Fitting a minibinder to the strands and loops of a cupin

A protein surface that mixes oily and charged groups poses an awkward chemical problem. A binder can gain by covering the hydrocarbon, but any polar group it buries along the way gives up water and needs a new partner. The site here was such a surface, with tryptophan, proline and leucine lying among lysines and acidic side chains. It belonged to a cupin type-2 domain-containing protein from the Nitrospinae/Tectomicrobia group.

The target sequence, possibly one domain of the full protein: MIMPVYRFEDLPDVQHNPGLSSNRGETIKGERMYFAHRRRPAGTEAKPHHHPNEQFIYVLKGREKFWLDGVEHVVGPGDVIHVPANTVHATLALEDMETIYVKDTSWGLKGVPAGEKAPEAMPPDDPF

The starting design, a 63-residue minibinder: MELRELTEEQKSEIMRQAIELARARGGPDLAKAPGLFDYLDEAKDAVRRGEDVDDAFERIRRR

Predicted structure:
Amino acid sequence: MIMPVYRFEDLPDVQHNPGLSSNRGETIKGERMYFAHRRRPAGTEAKPHHHPNEQFIYVLKGREKFWLDGVEHVVGPGDVIHVPANTVHATLALEDMETIYVKDTSWGLKGVPAGEKAPEAMPPDDPF
Amino acid sequence: MELRELTEEQKSEIMRQAIELARARGGPDLAKAPGLFDYLDEAKDAVRRGEDVDDAFERIRRR
């Protein structure tokens, strides 16, 4: 089968993980991977959280502080962040941010706040 | 009520100190550190009211 071609501008632009982050954008769910386009305004944060999905984040635009397992990094365009499974991470957008990320589909898109018990059942996917 | 907006420097320092405290109290696995959100929220509220970040965390650490 020929793989479908997507345009992010044709996909729903939705708020993700309200209460944990300011991420907004479009998501493609494949068989084994999510492929997501995300934006967030300068000054906004993602609170410390983790998820069973492994994640790679490619920064397209902006600069942010990224804490990965408690270690602070400053990332900007061209940088890739590797978030291993169940690794606590947090962010502070220093500029308006635009990123692409991938996560595996072993878990939904919802983050687990640091210090909370993970749900016993996999949460439903966010609308996308 | 007189609430101040947090600066980026204050947000960053609050995060650094909250993580440090969470590890000191809960061990190296931050996913299992049950106080981290509480420290962040308490420190942010105190600093919004005008308290210095270091003073807020000295008080939080004494509990």

All structures and outcomes were computed, not measured, with each effect resting on how a predictive model judged the interface.

At the start, the binder's first helix lay against target strand residues including Lys65, Trp67 and Leu92. A binder loop reached the target's His50, Val88 and Gly115, and the second helix covered target Pro48 while forming salt bridges with target Glu45 and Lys47. A script chose the changes, and each variant was built on and compared with the best design so far, the incumbent. Changes always refer to binder residues.

1. Glu8Gln/Asp41Ser, applied to the starting design, yielded a binder predicted to be looser. Binder Glu8, in the first helix, had only grazed the target, whereas Asp41, in the second, had formed a salt bridge with target Lys47. The variant could not be placed reliably, so its contacts were unknown. Losing the charge pair was a plausible cause, but neither change was tested alone.

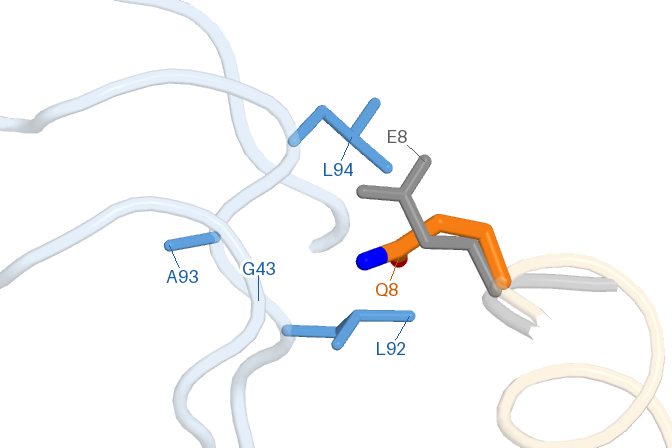
Glu8Gln laid onto the earlier design's pose near target Gly43, Leu92, Ala93 and Leu94, with the old side chain gray, the new one orange and target residues blue. Dashes in these pictures mark polar contacts in a single prediction; some don't hold up in repeat predictions, and the text doesn't count them.

2. Ser12Gln was modeled next, and it appeared to impair binding severely. The binder's serine, in the first helix, had rested against target Lys65 and hydrogen-bonded to it. With glutamine, no dependable arrangement of the complex emerged. Glutamine can also form hydrogen bonds, so its extra length may have been the trouble.

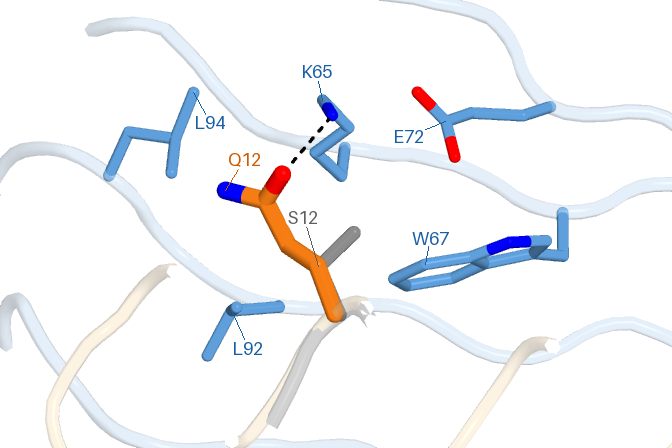
Ser12Gln beside target Lys65, Trp67 and Glu72.

3. The Phe37Asn variant's predicted engagement with the target intensified greatly. In the binder's second helix, phenylalanine had lain against target Leu20, Lys47, Pro48 and Pro113. Asparagine traded that packing for a hydrogen bond to the backbone of target Pro48. This suggested that the target loop was better served by a compact polar partner for its backbone than by a broad hydrophobic cover. The variant became the incumbent.

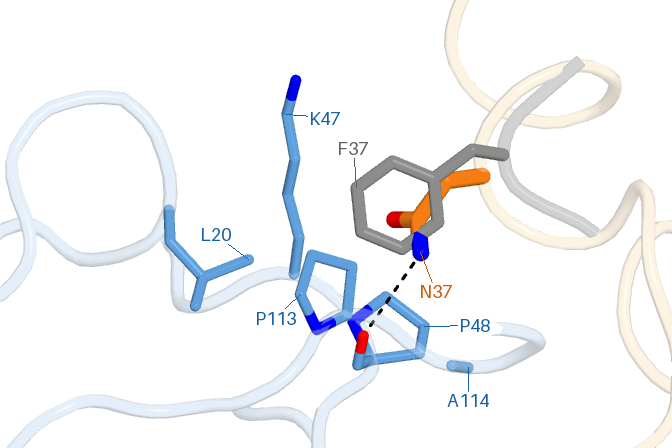
Phe37Asn among target Leu20, Lys47, Pro48 and Pro113.

4. In the Glu8Ala/Lys11Arg mutant, computed binding was enhanced. Both positions lay in the first helix. Binder Glu8 had leaned on target Leu94 in the incumbent, while alanine hardly reached it. Binder Arg11 kept lysine's contact with target Leu92 and exchanged a hydrogen bond to the target's Gly43 backbone for a salt bridge with its Glu45. Binder Ser12 also gained a hydrogen bond to target Glu72, although some packing along the helix was lost. The new polar pairings may have outweighed that loss, but the credit could not be divided. Both changes were carried forward.

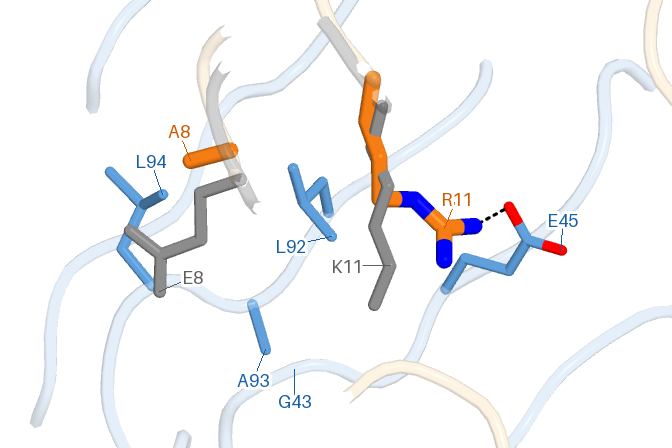
Glu8Ala/Lys11Arg near target Gly43, Glu45, Leu92 and Leu94.

5. Arg11Ile/Leu30Phe yielded a looser binder in the prediction. Isoleucine still touched target Glu45 and Leu92 but could not form the salt bridge. In the binder's loop, phenylalanine kept leucine's contact with target Val88 and extended to target Asp69, which lost its salt bridge with binder Arg23. Both changes thus put hydrocarbon beside an acidic group, and either could have been costly.

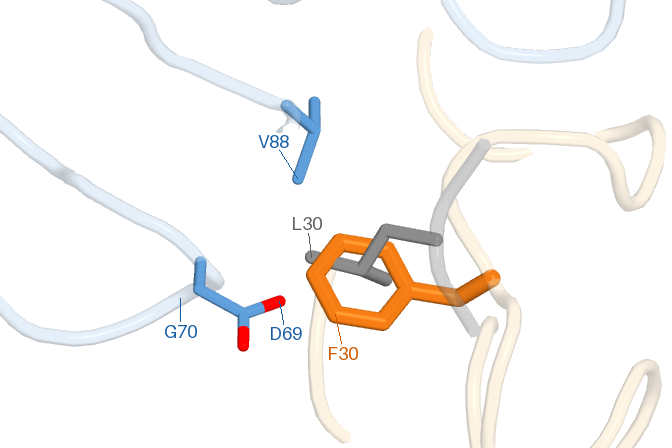
Leu30Phe beside target Asp69, Gly70 and Val88.

6. When Ala33Leu was modeled, it appeared to weaken binding sharply. Alanine in this binder loop position had just brushed target Gly115, and leucine did little more, skimming Ala114 as well. The first helix even regained some packing. The contacts did not explain so large a decline.

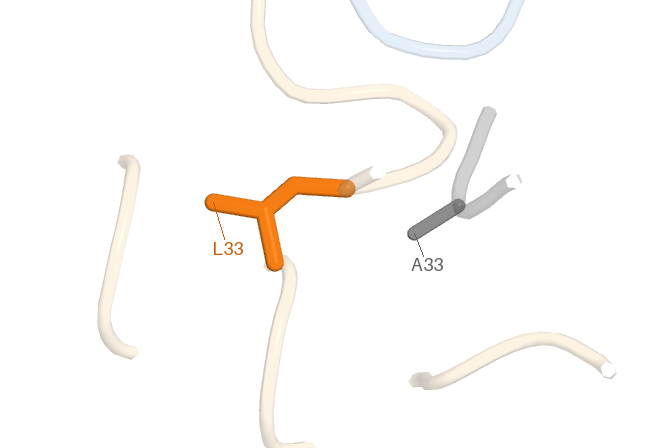
Ala33Leu in the binder's loop, with no target residue close enough to be drawn.

7. The Leu40Asp variant's hold on the target was predicted to fade badly. Leucine, in the binder's second helix, had sat against target Pro48, and with aspartate the complex had no trustworthy placement. A proline ring offers a carboxylate nothing to replace the water it sheds, so this position probably needed a nonpolar side chain.

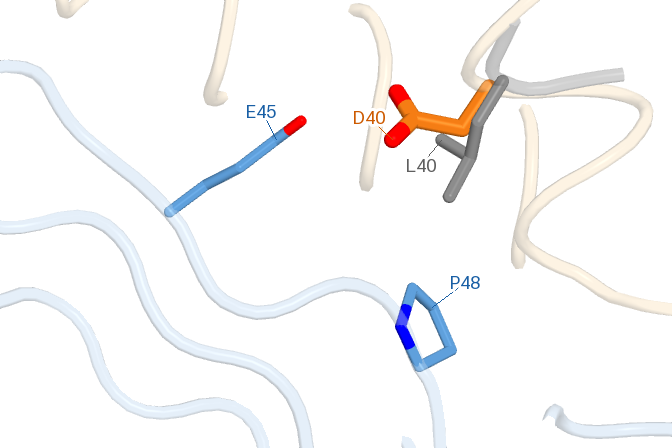
Leu40Asp laid onto the earlier design's pose, near target Glu45 and Pro48.

8. With Ala8Lys, expected binding was diminished. Where the binder's alanine had made only glancing contact, lysine lay against target Gly43 and Leu94 and hydrogen-bonded to the latter's backbone. Packing increased elsewhere on the first helix, but binder Ser12 lost its bond to target Glu72. That loss, or the cost of pinning down a flexible lysine, may have outweighed the added contacts.

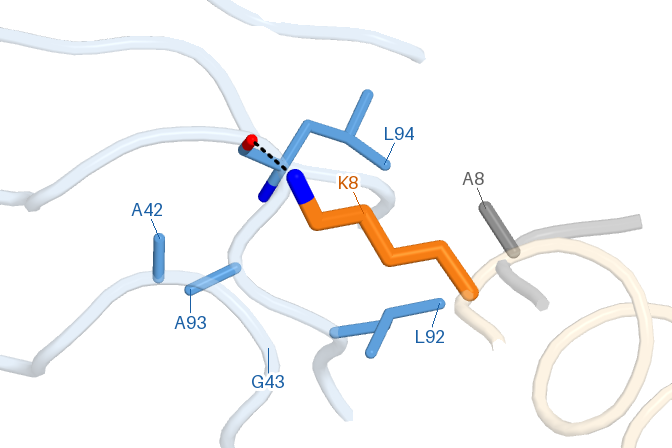
Ala8Lys near target Ala42, Gly43, Leu92 and Leu94.

9. Ser12Gln, applied this time to the newer incumbent, yielded a far looser predicted binder. Serine had hydrogen-bonded to both Lys65 and Glu72 of the target. Glutamine pressed against Lys65 and kept only that bond. Its poor showing in two backgrounds, one of which had no Glu72 bond to lose, pointed to size as the likelier problem.

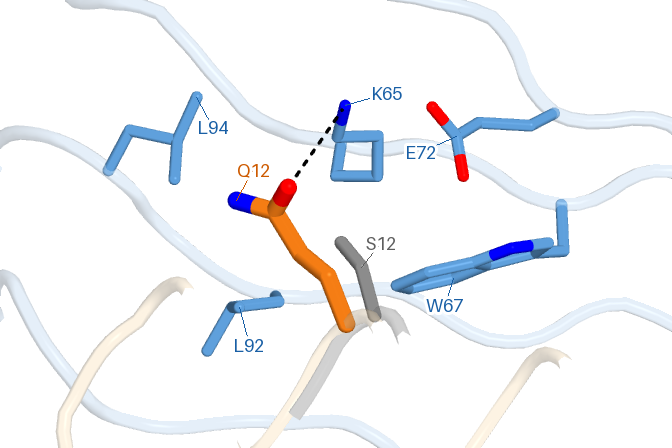
Ser12Gln with target Lys65, Trp67, Glu72, Leu92 and Leu94.

10. The model was next given Ala33Val/Leu40Phe, which appeared to impair binding greatly. Valine in the binder's loop, like alanine, scarcely met target Gly115. Phenylalanine gave up leucine's contact with target Pro48 and lay against the target's charged Glu45 and Lys47 instead. Leaving the proline plausibly hurt, but enlarging binder residue 33 had already been damaging on its own, so the blame remained uncertain.

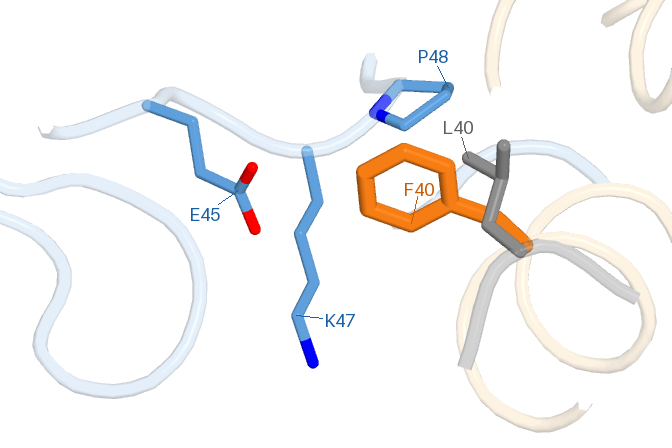
Leu40Phe beside target Glu45, Lys47 and Pro48.

11. The Ser12Leu/Met15Ile variant's computed engagement fell steeply. Leucine replaced serine's hydrogen bonds with packing against target Lys65 and Trp67. One turn along the first helix, methionine had spanned target Pro48 and Trp67, whereas the shorter, branched isoleucine reached only Trp67. Binder Arg16 gained a salt bridge with target Glu72 but also approached the like charge of target Lys65. Lost bonds, shorter reach and repulsion could each have contributed.

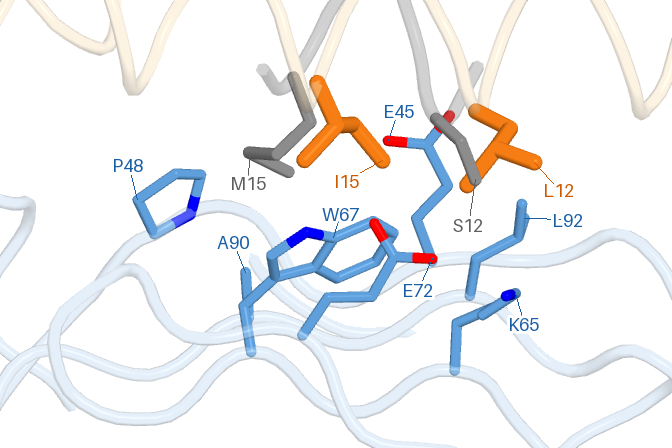
Ser12Leu/Met15Ile among target Pro48, Lys65, Trp67 and Glu72.

12. For the Ala31Phe mutant, predicted binding was much diminished. The binder's loop alanine had nestled against target His50 while its backbone hydrogen-bonded to that of target Gly115. Phenylalanine kept both interactions and added contact with target Asn86. Farther away, however, binder Ser12 lost its bond to target Glu72, and binder Arg23 its salt bridge with target Asp69. Accommodating the ring may have disturbed the fit elsewhere.

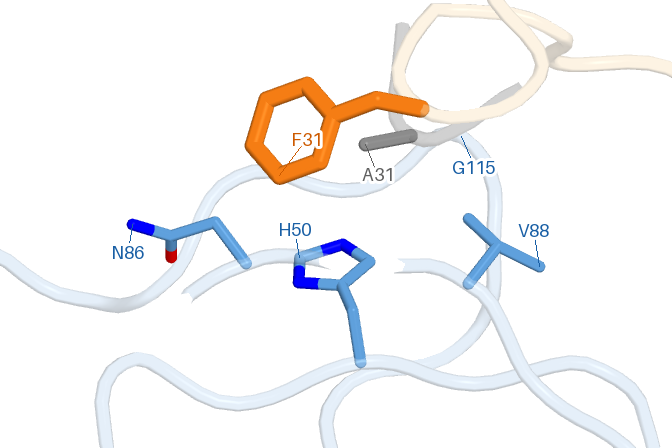
Ala31Phe near target His50, Asn86, Val88 and Gly115.

13. Arg23Trp yielded a binder predicted to be about equivalent to the incumbent. Arginine, in the first helix, had formed a salt bridge with target Asp69 and a hydrogen bond to its backbone. Tryptophan instead lay on target Gly70. Binder Ser12 lost its bond to target Glu72, while the helix gained packing against target Lys65, Trp67 and Ala90. Packing apparently made up for the polar losses, but with no clear gain, Arg23 stayed.

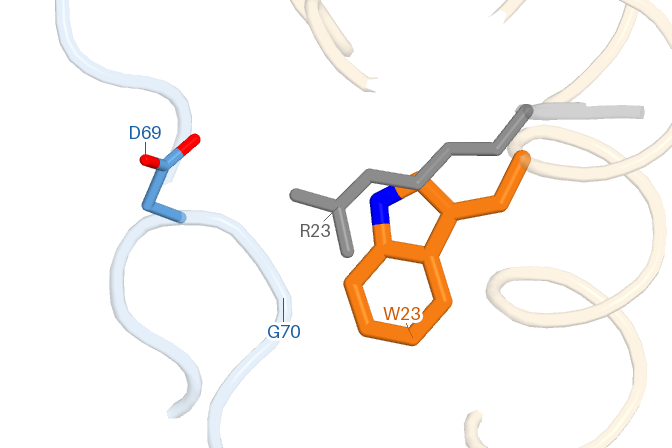
Arg23Trp beside target Asp69 and Gly70.

14. Met15Phe/Asn37Ser, once modeled, appeared to weaken binding drastically. Phenylalanine kept methionine's contacts and added target Glu45 and Ala90, while binder Ser12 lost its bond to target Glu72. At binder position 37, serine gave up asparagine's hydrogen bond to the target's Pro48 backbone and merely grazed its Lys47. The serine may have been too short or the ring too bulky, and the pair could not distinguish these explanations.

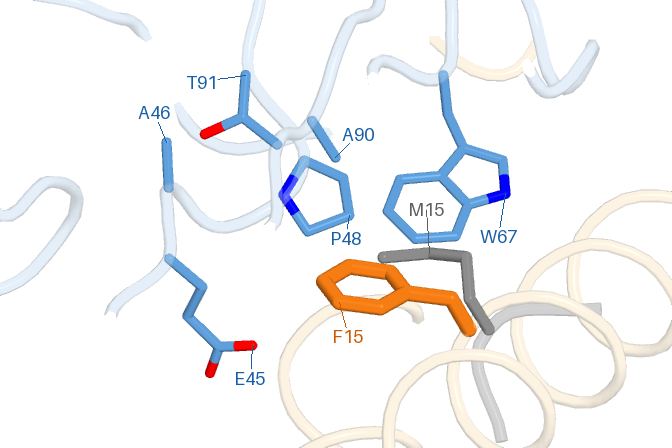
Met15Phe among target Glu45, Pro48, Trp67 and Ala90.

15. The Arg23Asp/Ala33Trp variant's engagement was expected to fade greatly. Aspartate lost arginine's links to target Asp69 and found no steady partner. Tryptophan met target Trp67, whereas alanine had been near target Gly115. The whole binder shifted, and its loop lost packing against target His50 and Val88. Repulsion between the aspartates, bulk in the loop or both might have driven the move.

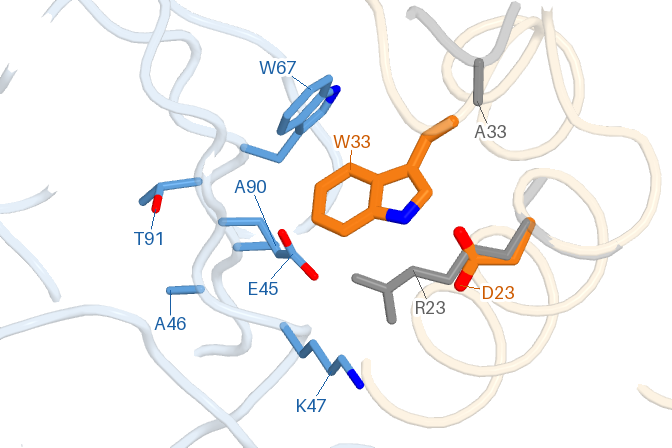
Arg23Asp/Ala33Trp with the old binder laid onto the new pose, showing target Glu45, Lys47, Trp67 and Ala90.

16. With Arg23Lys, modeled binding was sharply diminished. Lysine kept the positive charge yet hardly reached target Asp69, losing both the salt bridge and the backbone hydrogen bond. Binder Ser12 also parted from target Glu72, though binder Met15 gained contact with target Ala90. Lysine seemingly offered neither arginine's reach and forked hydrogen-bonding group nor the flat surface with which tryptophan had compensated.

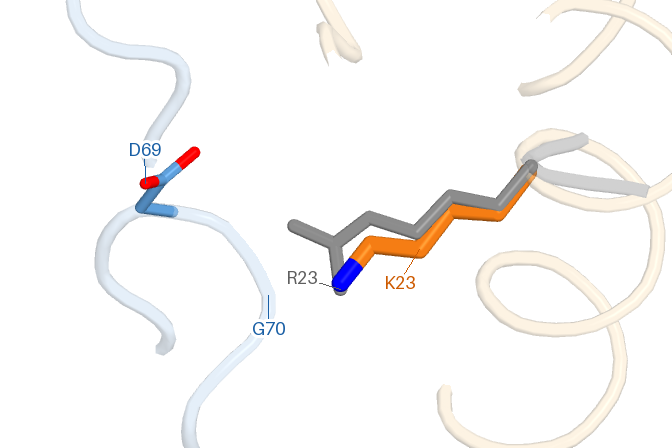
Arg23Lys beside target Asp69 and Gly70.

17. Arg11Tyr, applied to the incumbent, yielded a binder predicted to be tighter. Arginine's salt bridge with target Glu45 became a hydrogen bond, and tyrosine lay against target Glu45 and Trp67 as well as Leu92. It plausibly suited this mixed patch because its ring covered nonpolar surface while its hydroxyl could satisfy the acid, something isoleucine could not do. This variant became the incumbent.

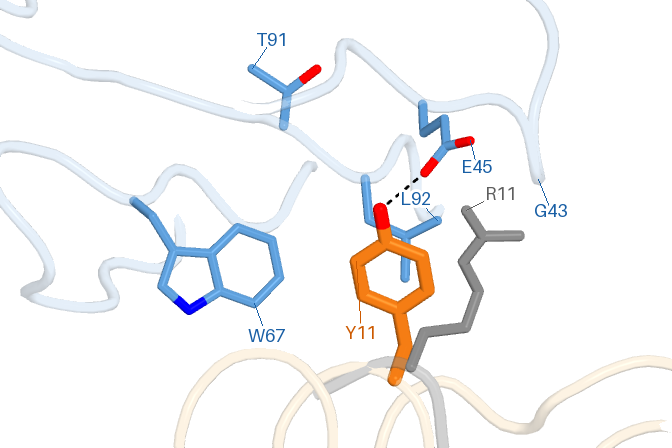
Arg11Tyr among target Glu45, Trp67 and Leu92.

18. Ile19Tyr was modeled on that design and appeared to impair binding. Isoleucine, in the first helix, had touched target Gly70. Tyrosine kept that contact and added target Trp67, but binder Met15 came away from target Pro48. The larger ring may have gained its contact at its neighbor's expense, and Ile19 was retained.

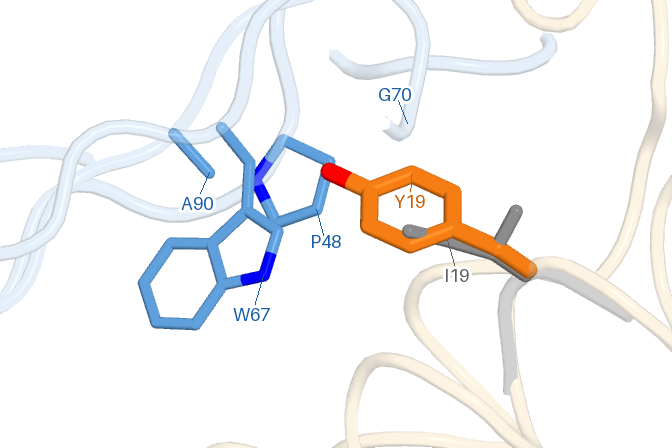
Ile19Tyr near target Pro48, Trp67, Gly70 and Ala90.

The best design overall was variant 17, which carried Glu8Ala/Lys11Tyr/Phe37Asn relative to the start. It was predicted to bind far better than the starting design, and its interface was modeled with confidence.

Its sequence: MELRELTAEQYSEIMRQAIELARARGGPDLAKAPGLNDYLDEAKDAVRRGEDVDDAFERIRRR

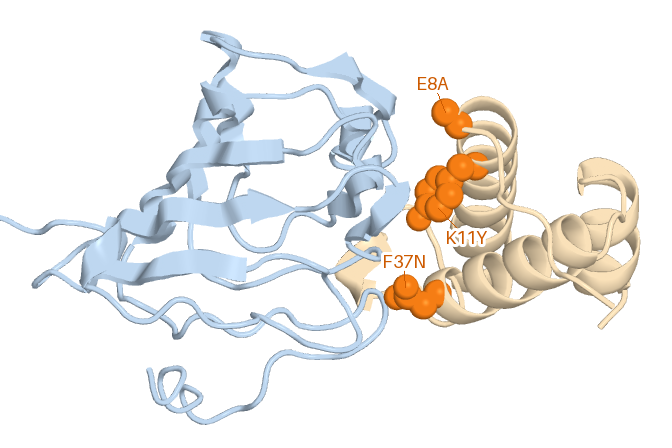
The whole final complex, with the target pale blue, the binder pale orange and the side chains that differ from the start as orange spheres.

For this target, the predictions favored a binder that paired polar groups precisely and covered the nonpolar surface between them. On the first helix, that meant tyrosine at position 11, serving target Glu45, Trp67 and Leu92 together, and a small hydrogen-bonding serine at 12 between target Lys65 and Glu72. Binder position 23 did equally well with arginine facing target Asp69 or tryptophan lying on target Gly70. On the second helix, the largest gain came from asparagine at 37, bonded to the backbone of target Pro48.

The favored design also surrounded that proline with the binder's nonpolar Met15, Leu36 and Leu40, set binder Leu30 and Ala31 against target Val88 and His50, and paired binder Asp41 and Lys44 with target Lys47 and Glu45. Of these binder residues, only Ala31 and Leu40 were changed in isolation, so the importance of the rest was less certain.

The predictions disfavored larger side chains at binder positions 12, 31 and 33, tyrosine at 19, lysine at 8 or 23, and aspartate at 40. Extra contact alone was a poor guide, since several side chains that touched more of the target lowered predicted binding, while the most helpful change made a side chain smaller.